Target: the cell cycle response regulator CtrA from Pseudomonadota.

Target sequence: MKLLVVEDDERIWQFLFRGLSAEGYSLTWEANGRAGLETARREQFDAIILDLMLPGMDGREICRRLRAEGVSTKILMLTALETTADLVKGLRMGADDYLSKPFAFDELTARLEVLTRGLPATRQPPHILSAGLLQLDTAAVQSEFDGVPVALTSLEHGLLELLMEERGKVVTRARILKRVWGTDQDPLTNVIDVYVRRLRSKLKSAGAPDMITTVRGRGYRLD

Starting minibinder sequence: SIEFIVGIGKNPEGLEYFAPGILEELVFYFFMDENGRMIVQVYDAETEESEWISIEEFDRRYRQ

The two are predicted to dock like this:
């Protein structure tokens, strides 16, 4: 998932970069509105986090221009607006969602998850992924086996989702690291093996058979 | 897990922090030092004591 962040406060940017990178997002930063608009035109992003109050160009103006040019990228506006009327005005400018400052980081990630699950311009997995009796609700971030809930962390869910999207195919270690951890290097040498073991254990506790095959020297496959 | 609130505020000494975090009785205030590095003030509401740590030490202690 690729995000554009248009935010002039470097402290907020660095905090968002650390937090959203740990959630597996790939981020691009622009510190002013004109640069943000130009970058949004030039590159494809899965979503834009757009501060309302920017040097150079107002976030509402950026949103209006992108929509007038036929850009349908999902936009989450960060705002200091305090009233329902202000929120309605912002939505009429073409933003997909708003989040007022100050906000909980977990609220930001929850809204991004909802916004990015329905993107028609990017490859989206089905709302429900199925592998026999295993079901994964990608919008609600929930999983179950034969109706028995399987409580997964965000990284475990992302790993299982990737394996289910590629069911029957070997997913390489490099692809797992990039997709799930957003990195080209494994910081612990064996982080994937640890998480696969956790997935196997949780699926077994829900009554599932061993569904994940280790393909030695290459990666993992969901059967 | 730590609940982070993304925003700007001032601590009792008047220093401007950002993105404070809460874990039980602990409050984490994030600051940017003169070199552009993050530094963290860990405030314990039960003892009313503070400790200043690097972002690396914060990650080691609280991000597991």
């Amino acid at each position: 998932m690729k995000l554009l962040v248009v935010e002039d406060d470097e402290r907020i940017w660095q905090f968002l970069f650390r937090g959203l990178s740990a959630e597996g997002y790939s981020l691009t930063w622009e510190a002013n509105g004109r640069a943000g608009l130009e970058t949004a035109r030039r590159e494809q992003f899965d979503a834009i986090i757009l501060d309302l109050m920017l040097p150079g160009m107002d976030g509402r103006e950026i949103c209006r221009r992108l929509r007038a040019e036929g850009v349908s990228t999902k936009i989450l506006m960060l705002t200091a607006l305090e009233t329902t009327a202000d929120l309605v005005k912002g939505l009429r400018m073409g933003a997909d969602d708003y989040l007022s400052k100050p906000f909980a980081f977990d609220e930001l990630t929850a809204r991004l998850e909802v916004l990015t699950r329905g993107l028609p311009a990017t490859r989206q997995p089905p709302h429900i992924l199925s592998a026999g009796l295993l079901q994964l609700d990608t919008a609600a971030v929930q999983s179950e086996f034969d109706g028995v809930p399987v409580a997964l962390t965000s990284l475990e869910h992302g790993l299982l989702e990737l394996l289910m999207e590629e069911r029957g195919k070997v997913v390489t270690r490099a692809r797992i690291l990039k997709r799930v951890w957003g990195t080209d290097q494994d910081p612990l040498t064996n982080v994937i093996d640890v998480y696969v073991r956790r997935l196997r254990s949780k699926l077994k506790s829900a009554g599932a058979p061993d569904m994940i095959t280790t393909v030695r020297g290459r990666g993992y496959r969901l059967d | 897990s730590i609940e982070f609130i993304v925003g700007i505020g001032k601590n009792p000494e008047g220093l401007e922090y950002f993105a404070p975090g809460i874990l039980e009785e602990l409050v984490f205030y994030f600051f940017m030092d003169e070199n552009g590095r993050m530094i963290v003030q860990v405030y314990d509401a039960e003892t009313e004591e503070s400790e200043w740590i690097s972002i690396e030490e914060f990650d080691r202690r609280y991000r597991q």

All structures and binding outcomes here were predicted, with no experimental measurements behind them.

## Step 1: A19L

With A19L, predicted affinity fell far below that of the starting design, which remained the parent (the best design so far, on which each step was built). The binder's Ala19, in strand 3, had rested against Phe15 on a target helix. With leucine there, the complex could not be modelled reliably, suggesting that the space beside the aromatic ring was too tight for the larger side chain.

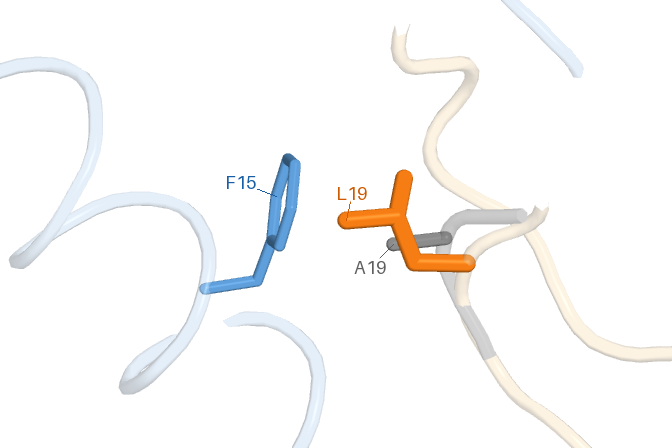
A19L laid onto the parent's pose beside target Phe15, with the old side chain in gray, the new one in orange and the target in blue. The close-ups each come from a single predicted structure, whose polar contacts are dashed; only those that persist from model to model count as bonds in the text.

## Step 2: S1R/I22R

The predicted effect of S1R/I22R on binding, judged against the parent, was an improvement. Neither binder position, 1 at the N-terminus or 22 in strand 3, touched the target consistently before or after, so the contacts did not explain the gain. Added positive charge may have acted at longer range, but this step could not separate the swaps. Both were carried forward.

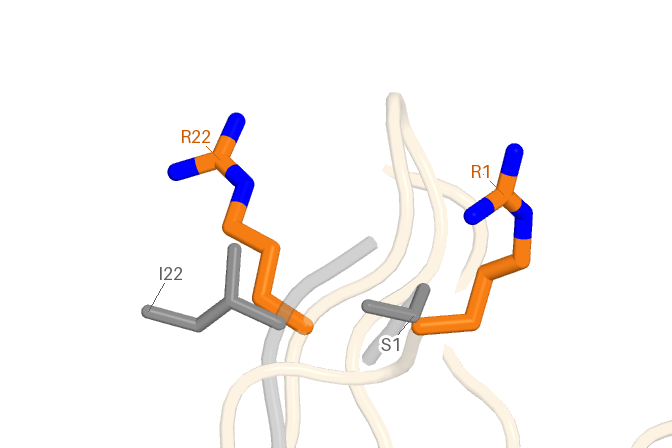
S1R/I22R, with no target residue near enough to be drawn.

## Step 3: V6L

The V6L variant showed greatly reduced predicted binding and was dropped. Val6, in the binder's first strand, had nestled among target Ile12, Phe15, Phe103 and Phe105 while its backbone hydrogen-bonded to that of Phe103. The variant had no dependable placement on the target. Leucine is also hydrophobic, but it reaches farther and favors strands less, so shape was the likely problem.

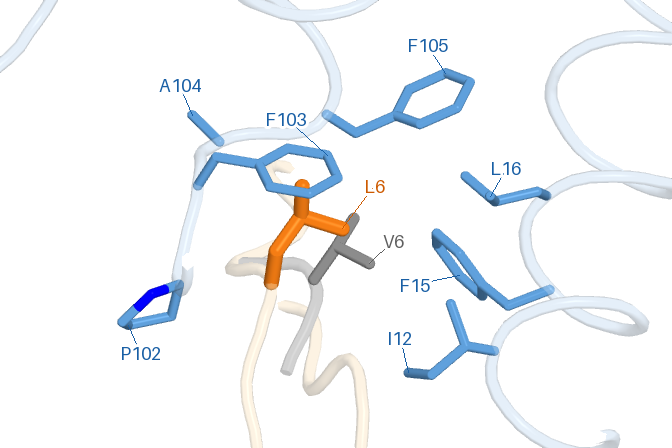
V6L laid onto the parent's pose, among target Ile12, Phe15, Leu16 and Pro102 through Phe105.

## Step 4: V6I

Modelled in complex with the target, V6I seemed a weaker binder than the parent. Isoleucine kept valine's hydrophobic partners and the backbone bond to target Phe103, but the binder shifted, and its Arg63 picked up a backbone hydrogen bond to target Asn190. Isoleucine branches at the beta carbon as valine does, which may explain why it cost less than leucine. The parent kept Val6.

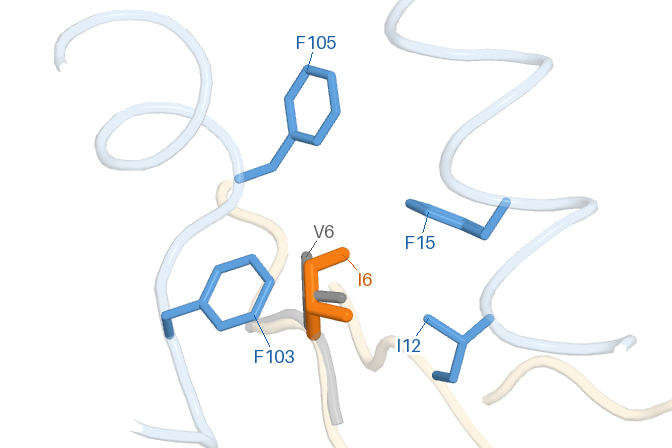
V6I with the parent laid onto the new pose, beside target Ile12, Phe15, Phe103 and Phe105.

## Step 5: V6Y

Computed against the parent, V6Y came out strongly negative for binding. Where the binder's valine had fitted between the target's Ile12/Phe15 helix and its Phe103/Phe105 loop, tyrosine left no trustworthy binding arrangement. A large ring with a polar hydroxyl was probably more than this hydrophobic pocket could hold, and the swap was discarded.

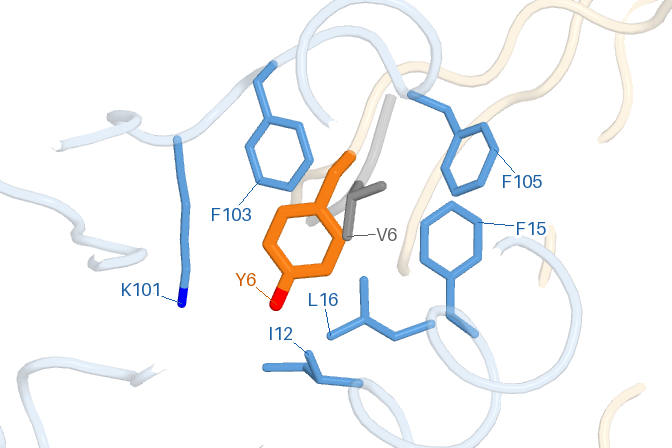
V6Y among target Ile12, Phe15, Leu16, Lys101, Phe103 and Phe105.

## Step 6: M38W/I55L

M38W/I55L left the binder's predicted hold on the target much looser. In strand 5, Met38 had lain against target Gln14 and Arg18; tryptophan instead lay against Arg11 and Gln14, hydrogen-bonding to the latter. In the binder's helix, Leu55 met Arg18 as isoleucine had.

The binder also moved: its Phe18 replaced its Ile8 against target Ile12, and its Arg63 made a backbone hydrogen bond to target Asn190. The bulky indole may have forced a poorer fit, although neither swap was tested alone. Neither was kept.

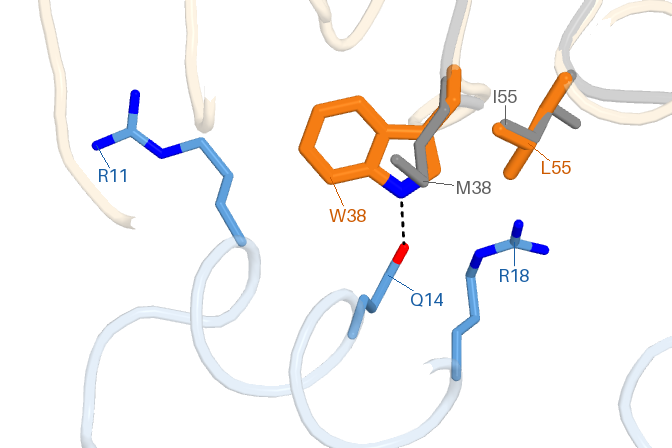
M38W/I55L with the parent laid onto the new pose, near target Arg11, Gln14 and Arg18.

## Step 7: E56T/R63Y

With E56T/R63Y, predicted affinity improved over the parent. Glu56, in the binder's helix, had lacked a lasting partner, whereas threonine settled against target Thr189. In the loop after that helix, Arg63 had sat near the similarly charged target Arg18, while tyrosine lay against target Leu188 and Val194.

The pose shifted, adding backbone hydrogen bonds between binder Asp59 and target Asn190 and between binder Gln64 and target Arg198. Less repulsion and a broader interface plausibly both helped. The credit went to the pair, which entered the parent together.

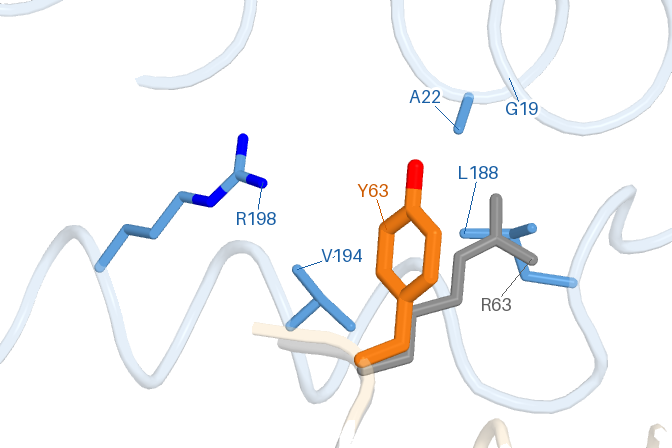
R63Y with the previous parent laid onto the new pose, near target Gly19, Ala22, Leu188, Val194 and Arg198.

## Step 8: V6I

On the updated parent, the V6I variant showed reduced binding in the prediction. Isoleucine preserved the contacts with target Ile12, Phe15, Phe103 and Phe105, including the backbone bond, and also reached Leu16. Touching more of the target did not mean fitting it better, perhaps because the extra carbon crowded a pocket that valine already filled. Val6 stayed.

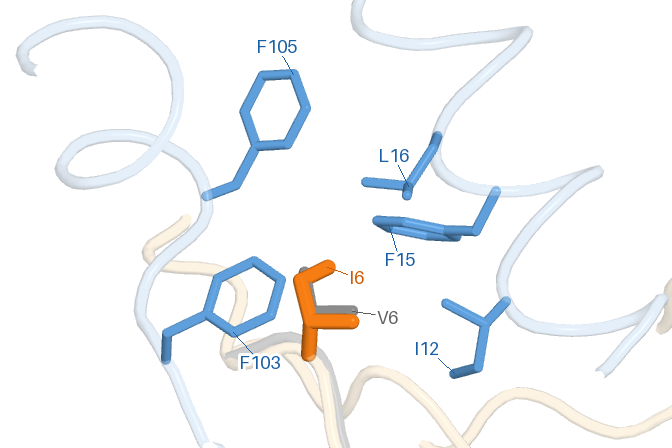
V6I among target Ile12, Phe15, Leu16, Phe103 and Phe105.

## Step 9: R1S

Judged against the parent, the computed effect of R1S was a large reduction in binding. In this parent, the binder's Arg1 formed salt bridges with target Glu23 and Asp106, despite lying near target Arg198. Restoring serine removed those contacts, and binder Gln64 lost its backbone hydrogen bond to Arg198. This reversal isolated one swap from step 2 and suggested that Arg1 mattered through its charge or reach, so it was retained.

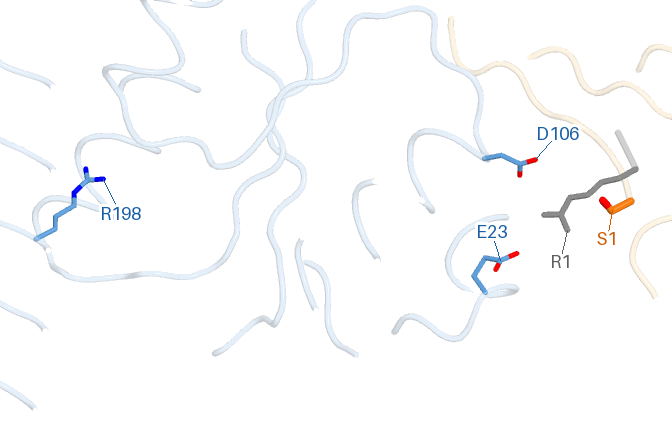
R1S near target Glu23, Asp106 and Arg198.

## Step 10: V6Y/I8Q

The V6Y/I8Q variant showed far weaker predicted binding and was set aside. The binder's Val6 had occupied its hydrophobic pocket, with Ile8 in the following loop leaning on target Ile12. After the swaps, no convincing complex emerged. Tyrosine alone had done the same in step 5, so any additional cost of the polar glutamine could not be read from this result.

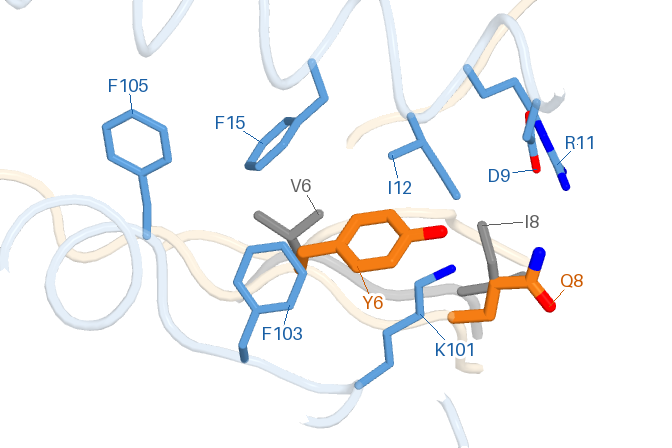
V6Y/I8Q with nearby target residues including Asp9, Arg11, Ile12, Phe15, Phe103 and Phe105.

## Step 11: E16D/F58I

As modelled, E16D/F58I appeared to be a much weaker binder than the parent. Glu16, in the binder's strand 3, had formed a salt bridge with target Arg11, while Phe58 in the binder's helix only grazed target Arg18. The variant could not be placed with any certainty. Aspartate may have been too short for the bridge, or losing the aromatic ring may have disturbed the binder's own packing. Both swaps were dropped.

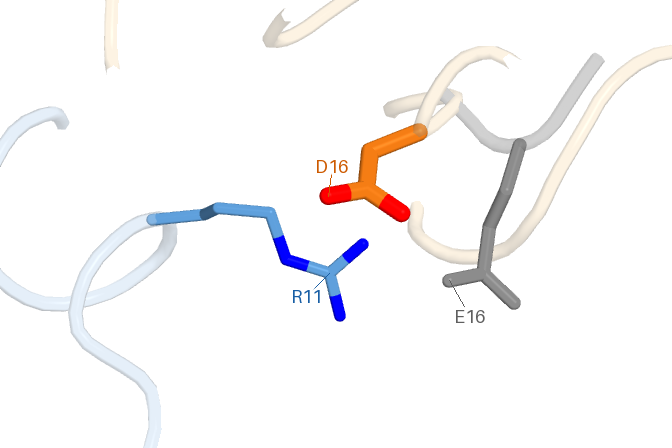
E16D laid onto the parent's pose beside target Arg11.

## Step 12: F4I/F30Y

The computed outcome for F4I/F30Y was sharply negative for binding, and the parent stood. The binder's Phe4 in strand 1 and Phe30 in strand 4 had both pressed against target Phe15, and Phe4 also paired its backbone with target Phe105. The variant found no well-defined position on the target. Removing one ring or adding a hydroxyl to the other could have spoiled the nonpolar cluster around Phe15.

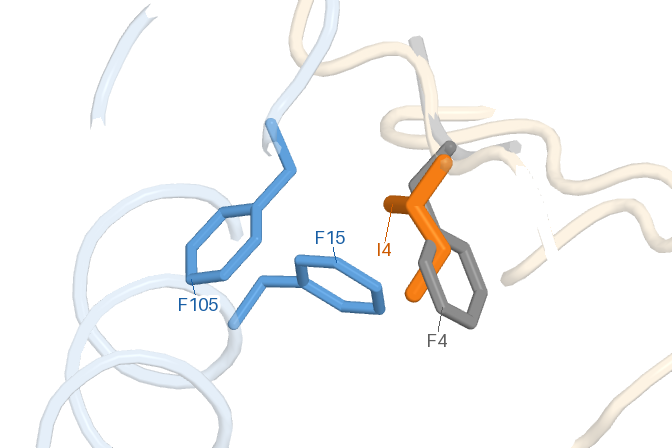
F4I beside target Phe15 and Phe105.

## Step 13: P20R

P20R left the binder's modelled hold on the target tighter and was carried forward. Neither proline nor arginine at this strand 3 position had a persistent target contact, although elsewhere binder Asp59 gained a hydrogen bond to target Thr189. The benefit therefore seemed indirect. Proline lacks a backbone amide hydrogen and suits strands poorly, so replacing it may have steadied the sheet; the added charge could also have contributed.

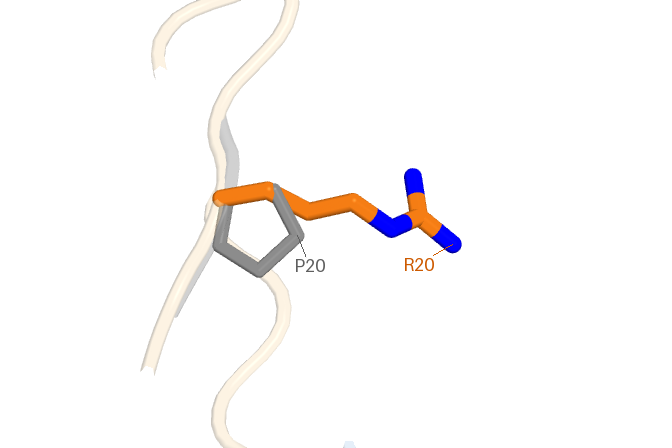
P20R, with no target residue close enough to appear.

## Step 14: I55R

With I55R, expected affinity dropped far below the parent's. Ile55, in the binder's helix, had offered target Arg18 an uncharged surface. Arginine still touched it but brought positive charges together. Binder Met38 also lost contact with Arg18, and binder Asp59 lost its hydrogen bond to target Thr189. Repulsion was the likely cause, and the swap was not kept.

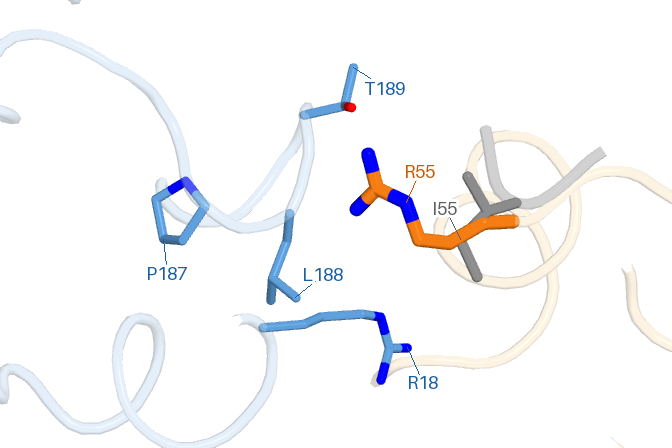
I55R near target Arg18, Pro187, Leu188 and Thr189.

## Step 15: M38Q/T56L

The predicted effect of M38Q/T56L was a steep reduction in binding, leaving the parent unchanged. The binder's Met38 had stretched across target Gln14, Phe15 and Arg18, which glutamine merely brushed. Leucine likewise made only glancing contact with target Thr189, where Thr56 had sat closely, and binder Asp59 lost its hydrogen bond to that residue. Polarity at 38, bulk at 56 or both may have loosened the packing.

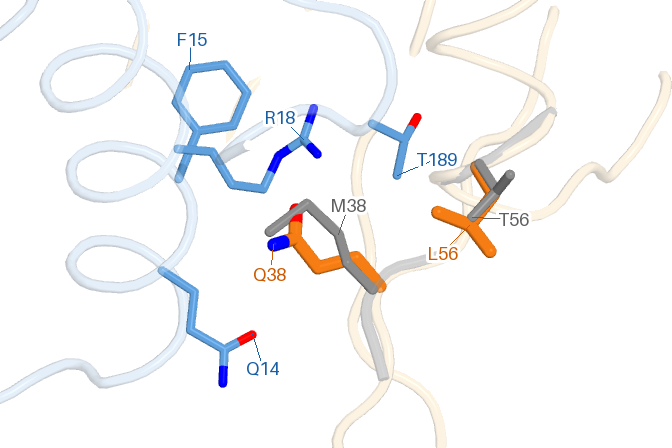
M38Q/T56L near target Gln14, Phe15, Arg18 and Thr189.

## Step 16: R1M/V6L

The R1M/V6L variant showed much poorer computed binding and was discarded. In this parent, binder Arg1 lay near target Arg198 without its earlier salt bridges, and methionine only skimmed that residue. Leu6 kept valine's contacts with target Phe15, Leu16, Phe103 and Phe105, including the backbone bond.

Binder Phe18 gained contact with target Ile12, but binder Ile5 parted from target Pro102, and binder Asp59 lost its backbone hydrogen bond to target Asn190. Single swaps at both positions had been costly earlier, so either could have contributed.

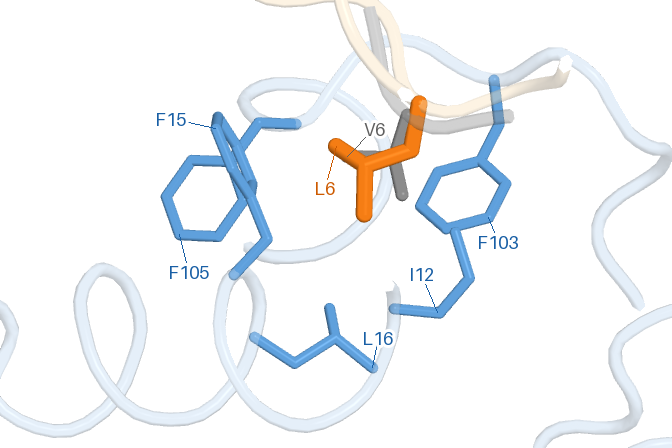
V6L among target Ile12, Phe15, Leu16, Phe103 and Phe105.

## The resulting design and what the predictions favored

The best design came from step 13 and carried S1R/P20R/I22R/E56T/R63Y. It had a confidently modelled interface and was predicted to bind far better than the starting design.

Final sequence: RIEFIVGIGKNPEGLEYFARGRLEELVFYFFMDENGRMIVQVYDAETEESEWISITEFDRRYYQ

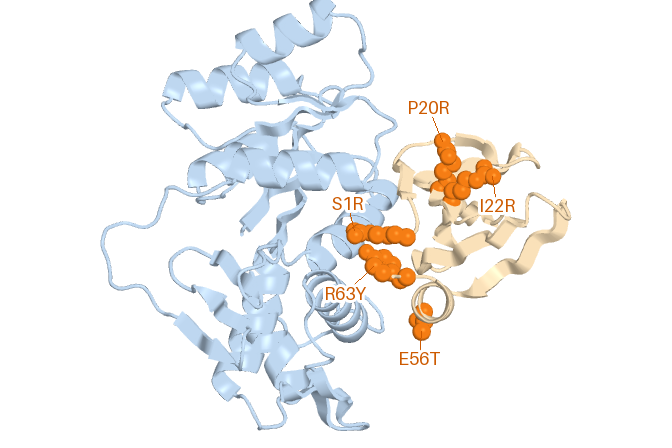
The whole final complex, with the target in pale blue, the binder in pale orange and the side chains that differ from the start as orange spheres.

The predictions favored a binder strand that paired its backbone with target Phe103 and Phe105 and placed a compact valine at position 6. Isoleucine, leucine and tyrosine all fared worse there. Around target Phe15, they favored the binder's nonpolar cluster of Phe4, Phe18 and Phe30, with a small alanine at 19 and a flexible methionine at 38. Positions 4, 30 and 38 were changed only in paired swaps, and Phe18 was never varied.

The target's arginines were best met by acidic or nonpolar binder residues: Glu16 at Arg11, and Asp59 and Ile55 at Arg18. Small, polar Thr56 and aromatic Tyr63 together extended the interface onto target Leu188, Thr189 and Val194. Arginine was favored at binder positions 1 and 20, though its contacts there were variable or absent, while Arg22 was never assessed alone.

Overall, the predictions favored keeping the snug hydrophobic center and building outward from it, while avoiding extra bulk at binder positions 6 and 19 and positive charge beside target Arg18.